# Mutating a minibinder against a bacterial STAS/SEC14 domain-containing protein

The target was a bacterial STAS/SEC14 domain-containing protein.

Target sequence: MLGQIWVEVVGDLIIARVRGEPTESLLKECQEKVLFLVKDARRGKVLYDTLEMEAPPVDVPLAQRQLDAQLGPVTLRRAVVVPNSKLAYLARLAFGEGDYRVFYNDLSSAIKWLSESTL

Starting binder sequence: SITVPEEEVEEVEESVDYEHLRLILRAARVLVRELRREGKRSRVEIRSGLDQNGVPEYYLLVYILRGDSPRVAFVVFYDEDEGEVGVLQPKQ

A model of the two together, with the target as the first chain:
């Protein structure tokens, strides 16, 4: 399935959804849209919904890690909702060290966790 | 994160109390030995990230050492869905 993204502001959150098998360029586009909204809409909390995401090759999250590191210090809190263990670790590779948590098949808990935090 | 030289992987694996971390370190020990037999020096990095309850989940990066520019050769993790260690290999 070809990868698709949707990025939007919903209340206090930026919600980024990924469906299908993403490419490096699609995830770069997703990240750029998120960072634009962080600045333009003044949001610091991001929910990544990857429940319909197919696992990309490991090269993809490794490249995303390098790109994320180049952006410098940005204060973001991230919740990543994943369908399985493999995608959980792919997400960890992409985000490295940072203020994030991974939620297994549990979108509502991710939203609650983000809503309870203050940036 | 914790960096483990190739010669210390076995000792670290034997001293760890966490089952999933021990299992992935055991797999990394095998991979390090295979790399060494190919004439490649390596190093292991232990990383963690939090689950939904704030509990650390561990995974490993196994690097091939190439001067001052190490490259990731394997990513080793415990696949809870399959109940076994998973290994991912980037393309060269």
């Amino acid at each position: 399935m070809l990868g698709q993204i949707w990025v939007e502001v919903v209340g206090d959150l930026i919600i980024a959804r990924v469906r299908g098998e993403p490419t490096e360029s699609l995830l770069k586009e997703c990240q750029e849209k998120v960072l634009f909204l962080v600045k333009d809409a003044r949001r610091g909390k991001v929910l990544y919904d990857t429940l319909e995401m197919e696992a990309p090759p490991v090269d993809v999250p490794l490249a995303q890690r390098q790109l994320d590191a180049q952006l410098g210090p940005v204060t973001l809190r991230r919740a990543v909702v994943v369908p399985n263990s493999k995608l959980a670790y792919l997400a960890r590779l992409a985000f490295g060290e940072g203020d994030y948590r991974v939620f297994y098949n549990d979108l509502s808990s991710a939203i609650k966790w983000l809503s309870e935090s203050t940036l | 994160s914790i960096t483990v030289p190739e010669e210390e992987v076995e000792e670290v694996e034997e001293s760890v109390d966490y089952e999933h971390l021990r299992l992935i370190l055991r797999a990394a020990r095998v991979l390090v030995r295979e790399l060494r037999r190919e004439g490649k020096r390596s190093r292991v990095e232990i990383r963690s990230g939090l689950d939904q309850n704030g509990v650390p989940e561990y995974y490993l990066l196994v690097y091939i050492l190439r001067g001052d520019s190490p490259r990731v050769a394997f990513v080793v993790f415990y696949d809870e869905d399959e109940g076994e260690v998973g290994v991912l290999q980037p393309k060269q």

All structures and outcomes here were computed, not measured, by predicting each complex and scoring its interface.

## Trial 1: Asp81 to Ala

Changing the binder's Asp81 to Ala was predicted to be harmful. This loop aspartate had rested against target Asn84 and hydrogen-bonded to the backbone of target Ser85, whereas alanine only grazed Ser85. Other binder residues picked up contacts with that serine, apparently without making up for the missing carboxylate. The starting sequence remained the working design.

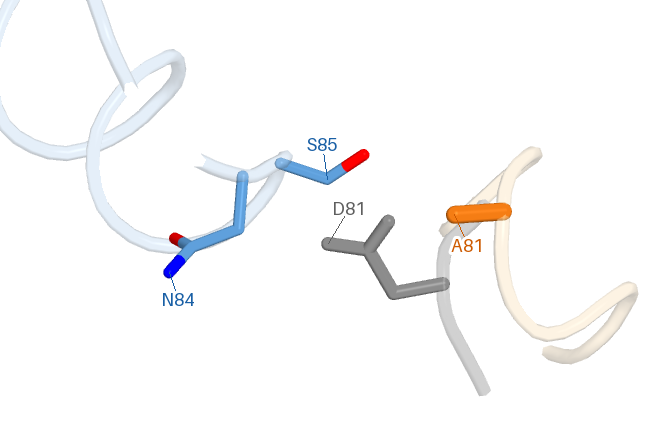
Binder Asp81 to Ala, with the old side chain gray, the new one orange, and target Asn84 and Ser85 blue. Dashes in these pictures mark polar contacts in a single prediction; the text follows the consensus of the predictions, so the two can differ.

## Trial 2: Gly54 to Trp

With Gly54 to Trp, in the binder's third strand, predicted binding was essentially unchanged. The indole lay against target Arg101, which glycine had scarcely reached. Aromatic rings often pair well with arginine, but this added contact brought no net benefit, and the mutation was not kept.

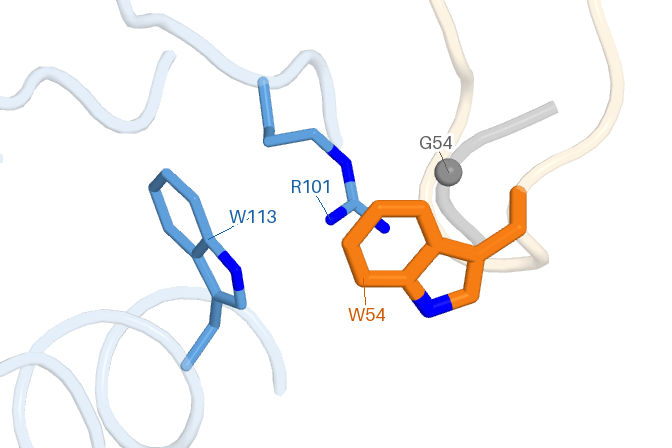
Binder Gly54 to Trp, with target Arg101 and Trp113.

## Trial 3: Gln52 to Glu and Leu61 to Phe

Combining Gln52 to Glu with Leu61 to Phe was computed to be highly unfavorable. The binder's loop residue Gln52 had made backbone hydrogen bonds to target Arg101 and Val102 and leaned on Phe103, while binder Leu61, in the third strand, only brushed target Leu93. The mutant could not be placed reliably on the target, so the damage could not be traced to a contact or to either mutation.

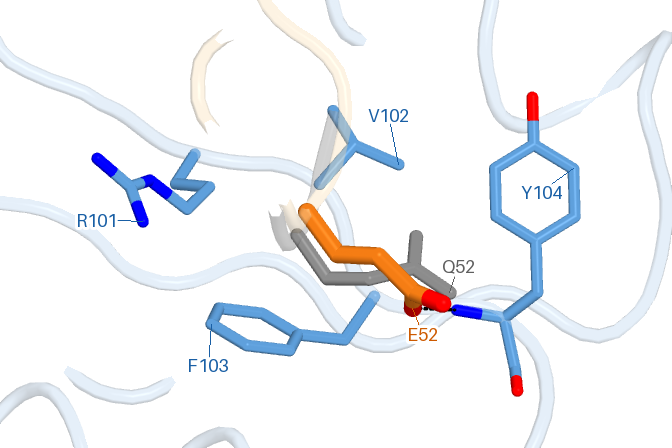
Binder Gln52 to Glu, with target Arg101, Val102, Phe103 and Tyr104.

## Trial 4: Val75 to Ile

Val75 to Ile, in the binder's fourth strand, reduced predicted binding. Isoleucine retained valine's contact with target Leu93 and also reached target Val58. Extra hydrophobic contact would ordinarily look attractive, so the contacts did not explain this result.

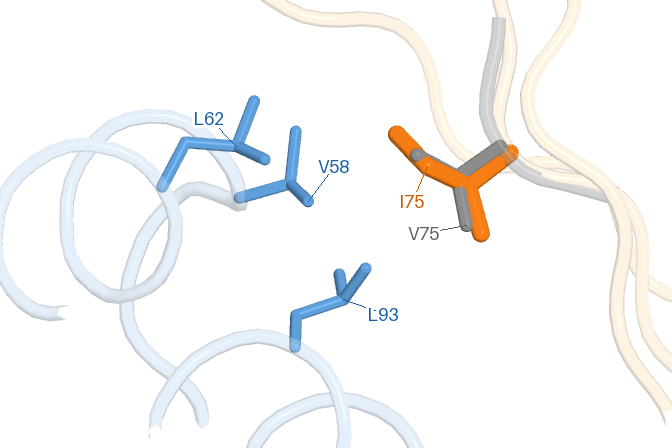
Binder Val75 to Ile, with target Val58, Leu62 and Leu93.

## Trial 5: Pro90 to Ala

The Pro90 to Ala mutant was inferior to the working design by the score. In a loop near the binder's C-terminus, the proline ring had nestled against Val58 and Leu62 on a target helix. Alanine made only glancing contact with target Val58 and Asp59. Proline both supplies a nonpolar surface and restrains the backbone, and either property may have mattered.

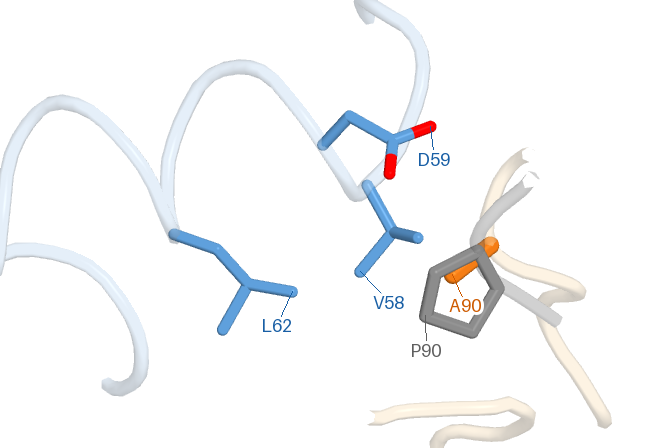
Binder Pro90 to Ala, with target Val58, Asp59 and Leu62.

## Trial 6: Asn53 to His and Pro90 to Ala

Pairing Asn53 to His with Pro90 to Ala was predicted to be harmful. At binder loop position 53, histidine skimmed target Arg101 just as asparagine had. Alanine again loosened the fit against target Val58 and Leu62. The outcome resembled that of Pro90 to Ala alone, with no sign that histidine compensated.

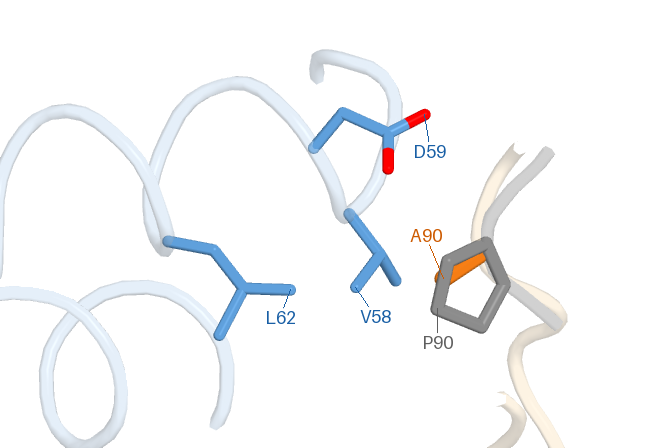
Binder Pro90 to Ala in the double mutant, with target Val58, Asp59 and Leu62.

## Trial 7: Pro90 to Ser

Predicted binding was sharply reduced by the binder mutation Pro90 to Ser. Serine formed a hydrogen bond to target Asp59 but gave up the packing against target Val58 and Leu62. Farther away, binder Glu57 lost its packing with target Arg92 and its hydrogen bond to Tyr104. A small polar side chain seemed a poor match for the hydrophobic patch, even with a bonding partner nearby.

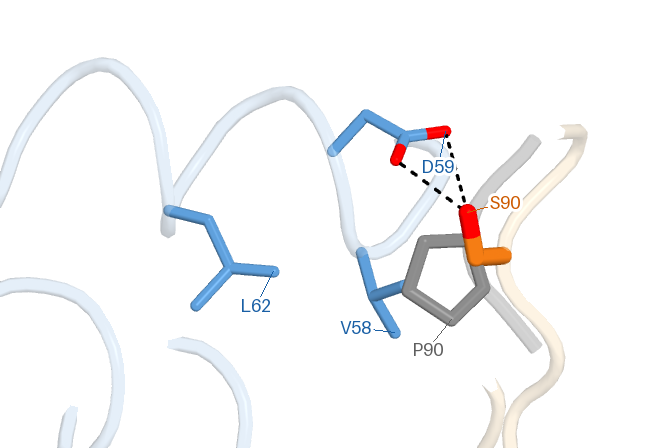
Binder Pro90 to Ser, with target Val58, Asp59 and Leu62.

## Trial 8: Asp51 to Leu

Asp51 to Leu, in the binder's second strand, was computed to be strongly unfavorable. The aspartate had made only faint contact with target Arg92, Arg101 and Val102, and the mutant yielded no trustworthy model of the complex. Position 51 lay between binder Leu50 and Gln52, whose backbones paired with a target strand, so leucine may have disturbed that segment.

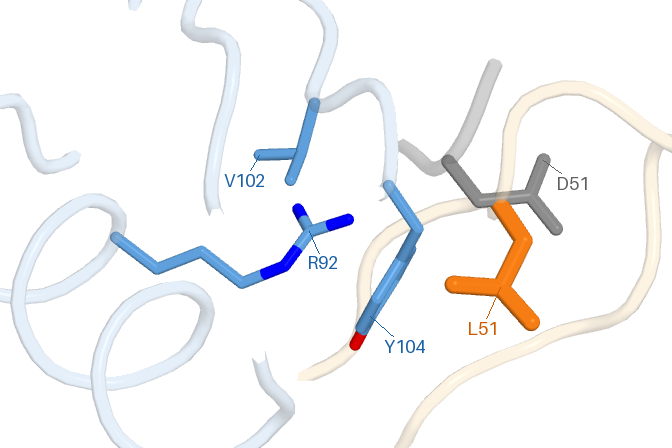
Binder Asp51 to Leu, with target Arg92, Val102 and Tyr104.

## Trial 9: Phe77 to Tyr

Phe77 to Tyr, in the binder's fourth strand, improved predicted binding. Both rings sat against Lys86 and Tyr89 on a target helix, and no new hydrogen bond appeared to explain the gain. Tyrosine may have suited these partly polar neighbors by preserving the aromatic face while adding a hydroxyl at its edge. The mutation was carried forward into the working design.

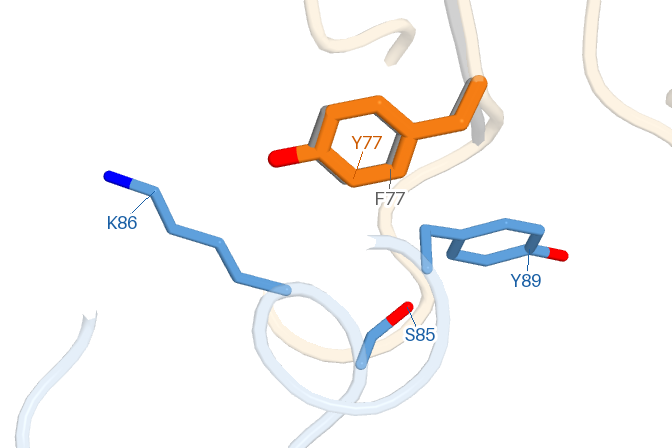
Binder Phe77 to Tyr, with target Ser85, Lys86 and Tyr89.

## Trial 10: Ser1 to Asp

The Ser1 to Asp mutant was inferior by the score to the new working design. The binder's N-terminal serine had formed a backbone hydrogen bond with target Glu97. Aspartate lost that bond and brought a negative charge close to the glutamate, making repulsion a likely cause.

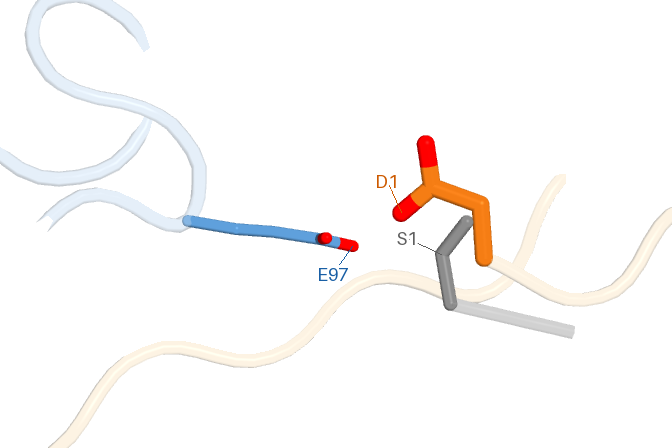
Binder Ser1 to Asp, with target Glu97.

## Trial 11: Tyr18 to Asp and Pro90 to Ala

Together, Tyr18 to Asp and Pro90 to Ala were predicted to be harmless, though no improvement. Binder loop position 18 had no consistent contact with the target in either form, and binder Ala90 only brushed target Val58, Asp59 and Leu62. The contacts did not reveal why losing proline was tolerated here; binder Asp18 or the inherited Tyr77 might have offset it. Neither mutation was adopted.

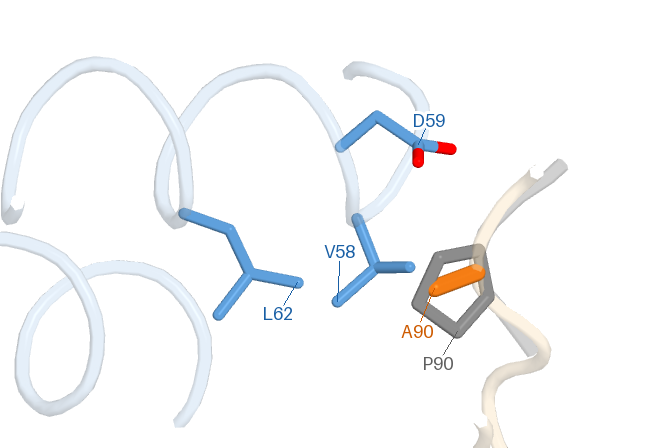
Binder Pro90 to Ala, beside target Val58, Asp59 and Leu62.

## Trial 12: Glu57 to Phe and Asp79 to Arg

Glu57 to Phe with Asp79 to Arg was predicted to be very harmful. In the binder's third strand, Glu57 had lain against target Tyr89 and Arg92, with a salt bridge to Arg92 and a hydrogen bond to Tyr104. Binder Asp79, in the fourth strand, had lightly touched target Ser85 and Lys86.

Neither replacement held a lasting contact. The binder shifted on the target, and its Leu50 and Gln52 lost backbone hydrogen bonds. Removing acids and adding a positive charge near basic target residues may have upset the docking, but the two effects could not be separated.

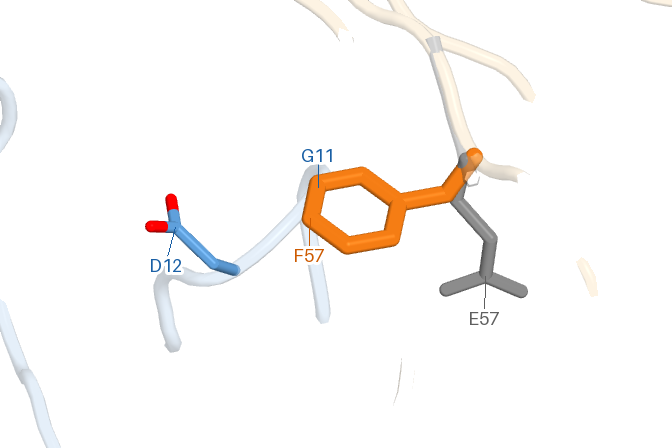
Binder Glu57 to Phe, with the old binder overlaid on the new pose and target Gly11 and Asp12 drawn.

## Trial 13: Gln52 to Asp

The binder mutation Gln52 to Asp reduced predicted binding. Aspartate still leaned on target Phe103, but the backbone hydrogen bonds to target Arg101 and Val102 disappeared, as did the bond from binder Leu50 to Val102. The shorter, charged residue probably altered how the loop sat, illustrating that backbone contacts can depend on the side chain.

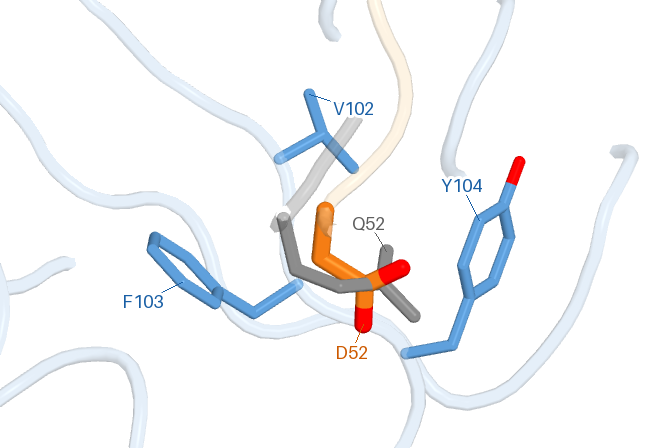
Binder Gln52 to Asp, with target Val102, Phe103 and Tyr104.

## Trial 14: Tyr58 to Met and Tyr77 to Val

Introducing Tyr58 to Met alongside Tyr77 to Val was computed to be highly unfavorable. Binder Tyr58, in the third strand, had only grazed target Tyr89, whereas binder Tyr77 had rested on target Lys86 and Tyr89. No dependable binding arrangement emerged for the mutant. Valine may have been too small to replace the ring, although methionine could also have unsettled the binder's sheet.

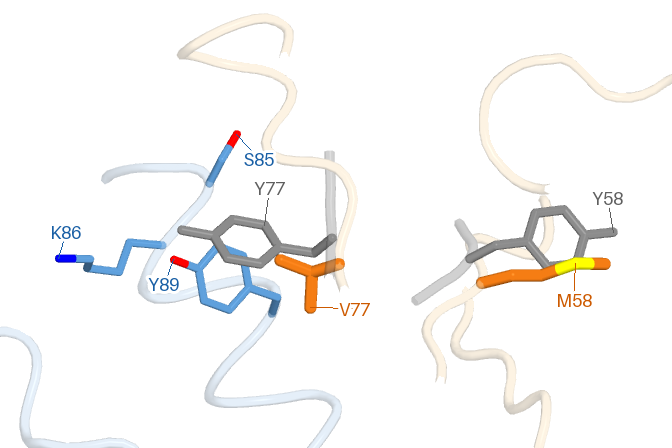
Binder Tyr77 to Val and Tyr58 to Met, with target Ser85, Lys86 and Tyr89.

## Trial 15: Leu88 to Ile

Leu88 to Ile, in the binder's fifth strand, was far inferior by the score. Leucine had contacted target Val58, and isoleucine added target Lys86 and Leu90. Across the interface, however, binder Glu57 lost its salt bridge to target Arg92 and its hydrogen bond to Tyr104, and binder Leu50 lost its bond to target Val102. Branching closer to the backbone may have changed how the whole sheet settled onto the target.

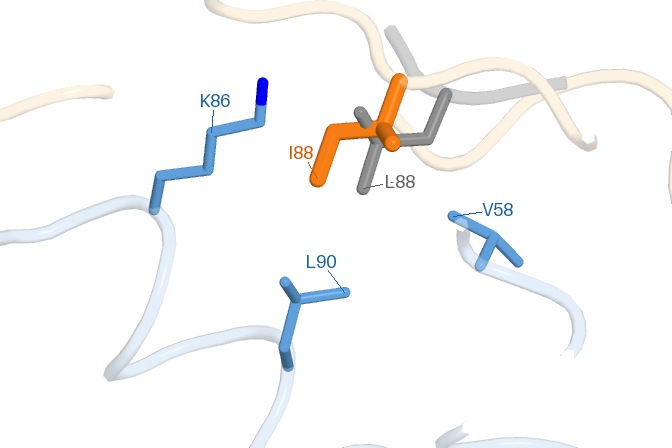
Binder Leu88 to Ile, with target Val58, Lys86 and Leu90.

## Trial 16: Tyr59 to Leu and Gln89 to Val

With Tyr59 to Leu and Gln89 to Val, predicted binding was reduced. Binder Tyr59, in the third strand, had spanned target Tyr89, Arg92 and Leu93 and hydrogen-bonded to the Arg92 backbone. Leucine kept the contacts with Tyr89 and Leu93 but no longer engaged Arg92. Binder loop position 89 touched the target only lightly before and after, making the tyrosine's loss the likelier, though unproven, cause.

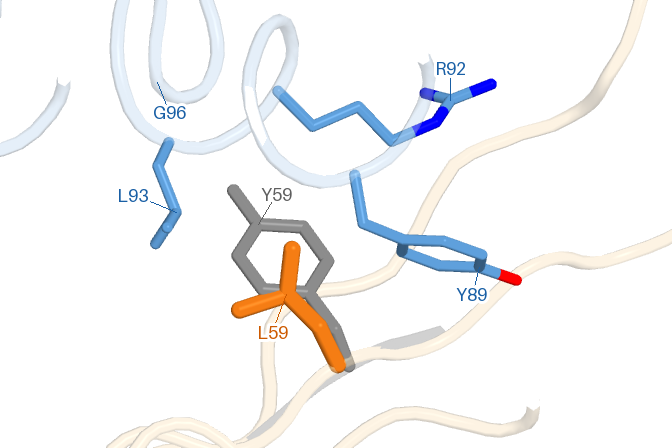
Binder Tyr59 to Leu, with target Tyr89, Arg92, Leu93 and Gly96.

## Trial 17: Asp51 to Gln and Glu57 to Met

Asp51 to Gln plus Glu57 to Met was predicted to be severely harmful. Binder Gln51 stayed at the fringe of the interface. Binder Met57 preserved the packing against target Tyr89 and Arg92, but not the salt bridge or the hydrogen bond to target Tyr104. Both mutations removed negative charge near target Arg92, a plausible cost that could not be assigned to either alone.

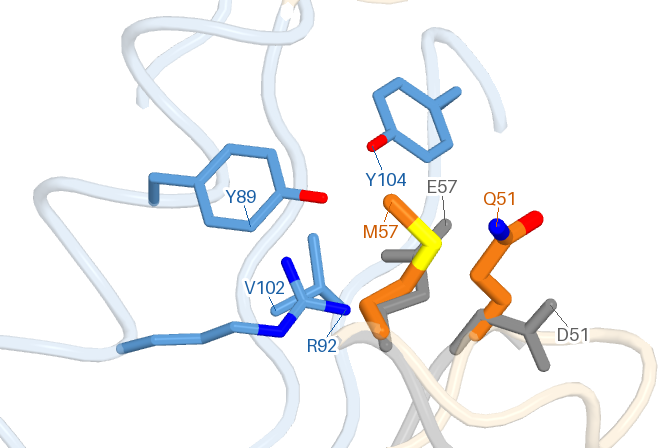
Binder Glu57 to Met and Asp51 to Gln, with target Tyr89, Arg92, Val102 and Tyr104.

## Trial 18: Tyr59 to Gln

The binder mutation Tyr59 to Gln was computed to be unfavorable. Glutamine still touched target Tyr89 and Leu93 and found a hydrogen bond to the Tyr89 backbone. Like leucine, though, it lost both the packing and the hydrogen bond with target Arg92, suggesting that this position benefited from the reach of a ring tipped with a hydroxyl.

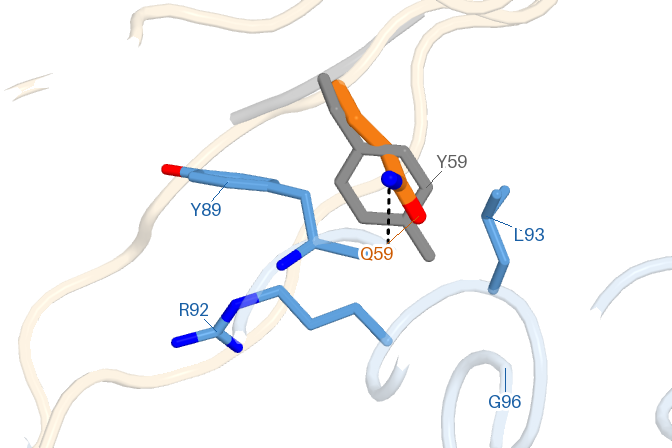
Binder Tyr59 to Gln, with target Tyr89, Arg92, Leu93 and Gly96.

## Trial 19: Arg47 to Gln and Gly86 to Ala

Arg47 to Gln together with Gly86 to Ala was predicted to be helpful. In the binder's second strand, Arg47 had only skimmed target Gly96 and Glu97, whereas glutamine hydrogen-bonded to target Arg65. A neutral amide plausibly suited that positive neighbor better. Binder position 86, in the fifth strand, had no persistent target contact, though alanine may have stiffened the strand.

Binder Tyr59 also gained a hydrogen bond to target Arg65, and binder Val75 reached target Val58. Binder Glu57 traded its salt bridge and its bond to target Tyr104 for a hydrogen bond to target Tyr89, while binder Leu50 lost its bond to target Arg92. Neither mutation was tested alone, and both entered the working design.

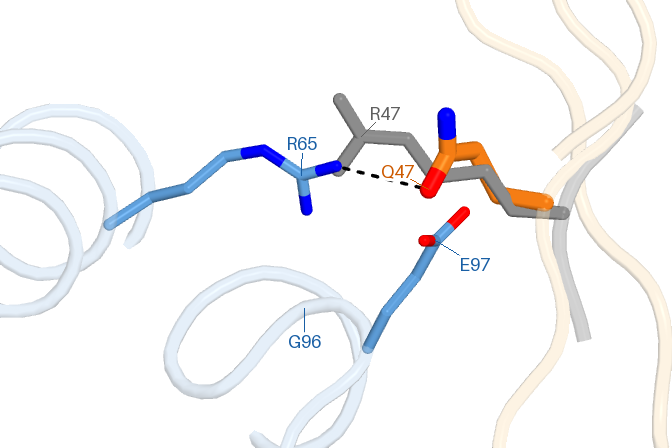
Binder Arg47 to Gln, with target Arg65, Gly96 and Glu97.

## The design with Arg47 to Gln, Phe77 to Tyr and Gly86 to Ala

The best design carried these three mutations and was far superior to the starting binder by the score, with a confidently predicted interface.

Final binder sequence: SITVPEEEVEEVEESVDYEHLRLILRAARVLVRELRREGKRSRVEIQSGLDQNGVPEYYLLVYILRGDSPRVAFVVYYDEDEGEVAVLQPKQ

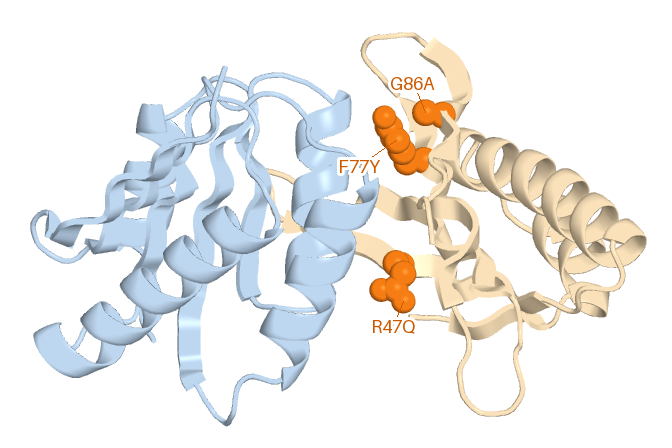
The final complex, with the target pale blue, the binder pale orange, and side chains that differ from the start as orange spheres.

## What the predictions favored

Against the target helix bearing Lys86, Tyr89, Arg92 and Leu93, the predictions favored tyrosines at binder positions 59 and 77, offering broad rings with polar tips. Nearby, they favored keeping binder Asp51 and Glu57, although Glu57 was only changed in double mutants and its salt bridge was absent from the best design. Binder Gln47, bonded to target Arg65, was favored in company with binder Ala86.

Along the target strand from Arg101 to Phe103, binder Gln52 supported backbone pairing, and at target Ser85, binder Asp81 supplied a hydrogen-bond acceptor. The hydrophobic surface formed by target Val58, Leu62 and Leu93 was best matched by binder Val75, Leu88 and Pro90, though alanine at 90 was tolerated in one combination.

In the binder, the predictions argued against acids at positions 1 and 52, serine at 90, nonaromatic replacements for Tyr59 or Tyr77, and isoleucine at 75 or 88. Added contacts alone were a poor guide to predicted binding, which seemed to depend on how well the whole interface accommodated each side chain.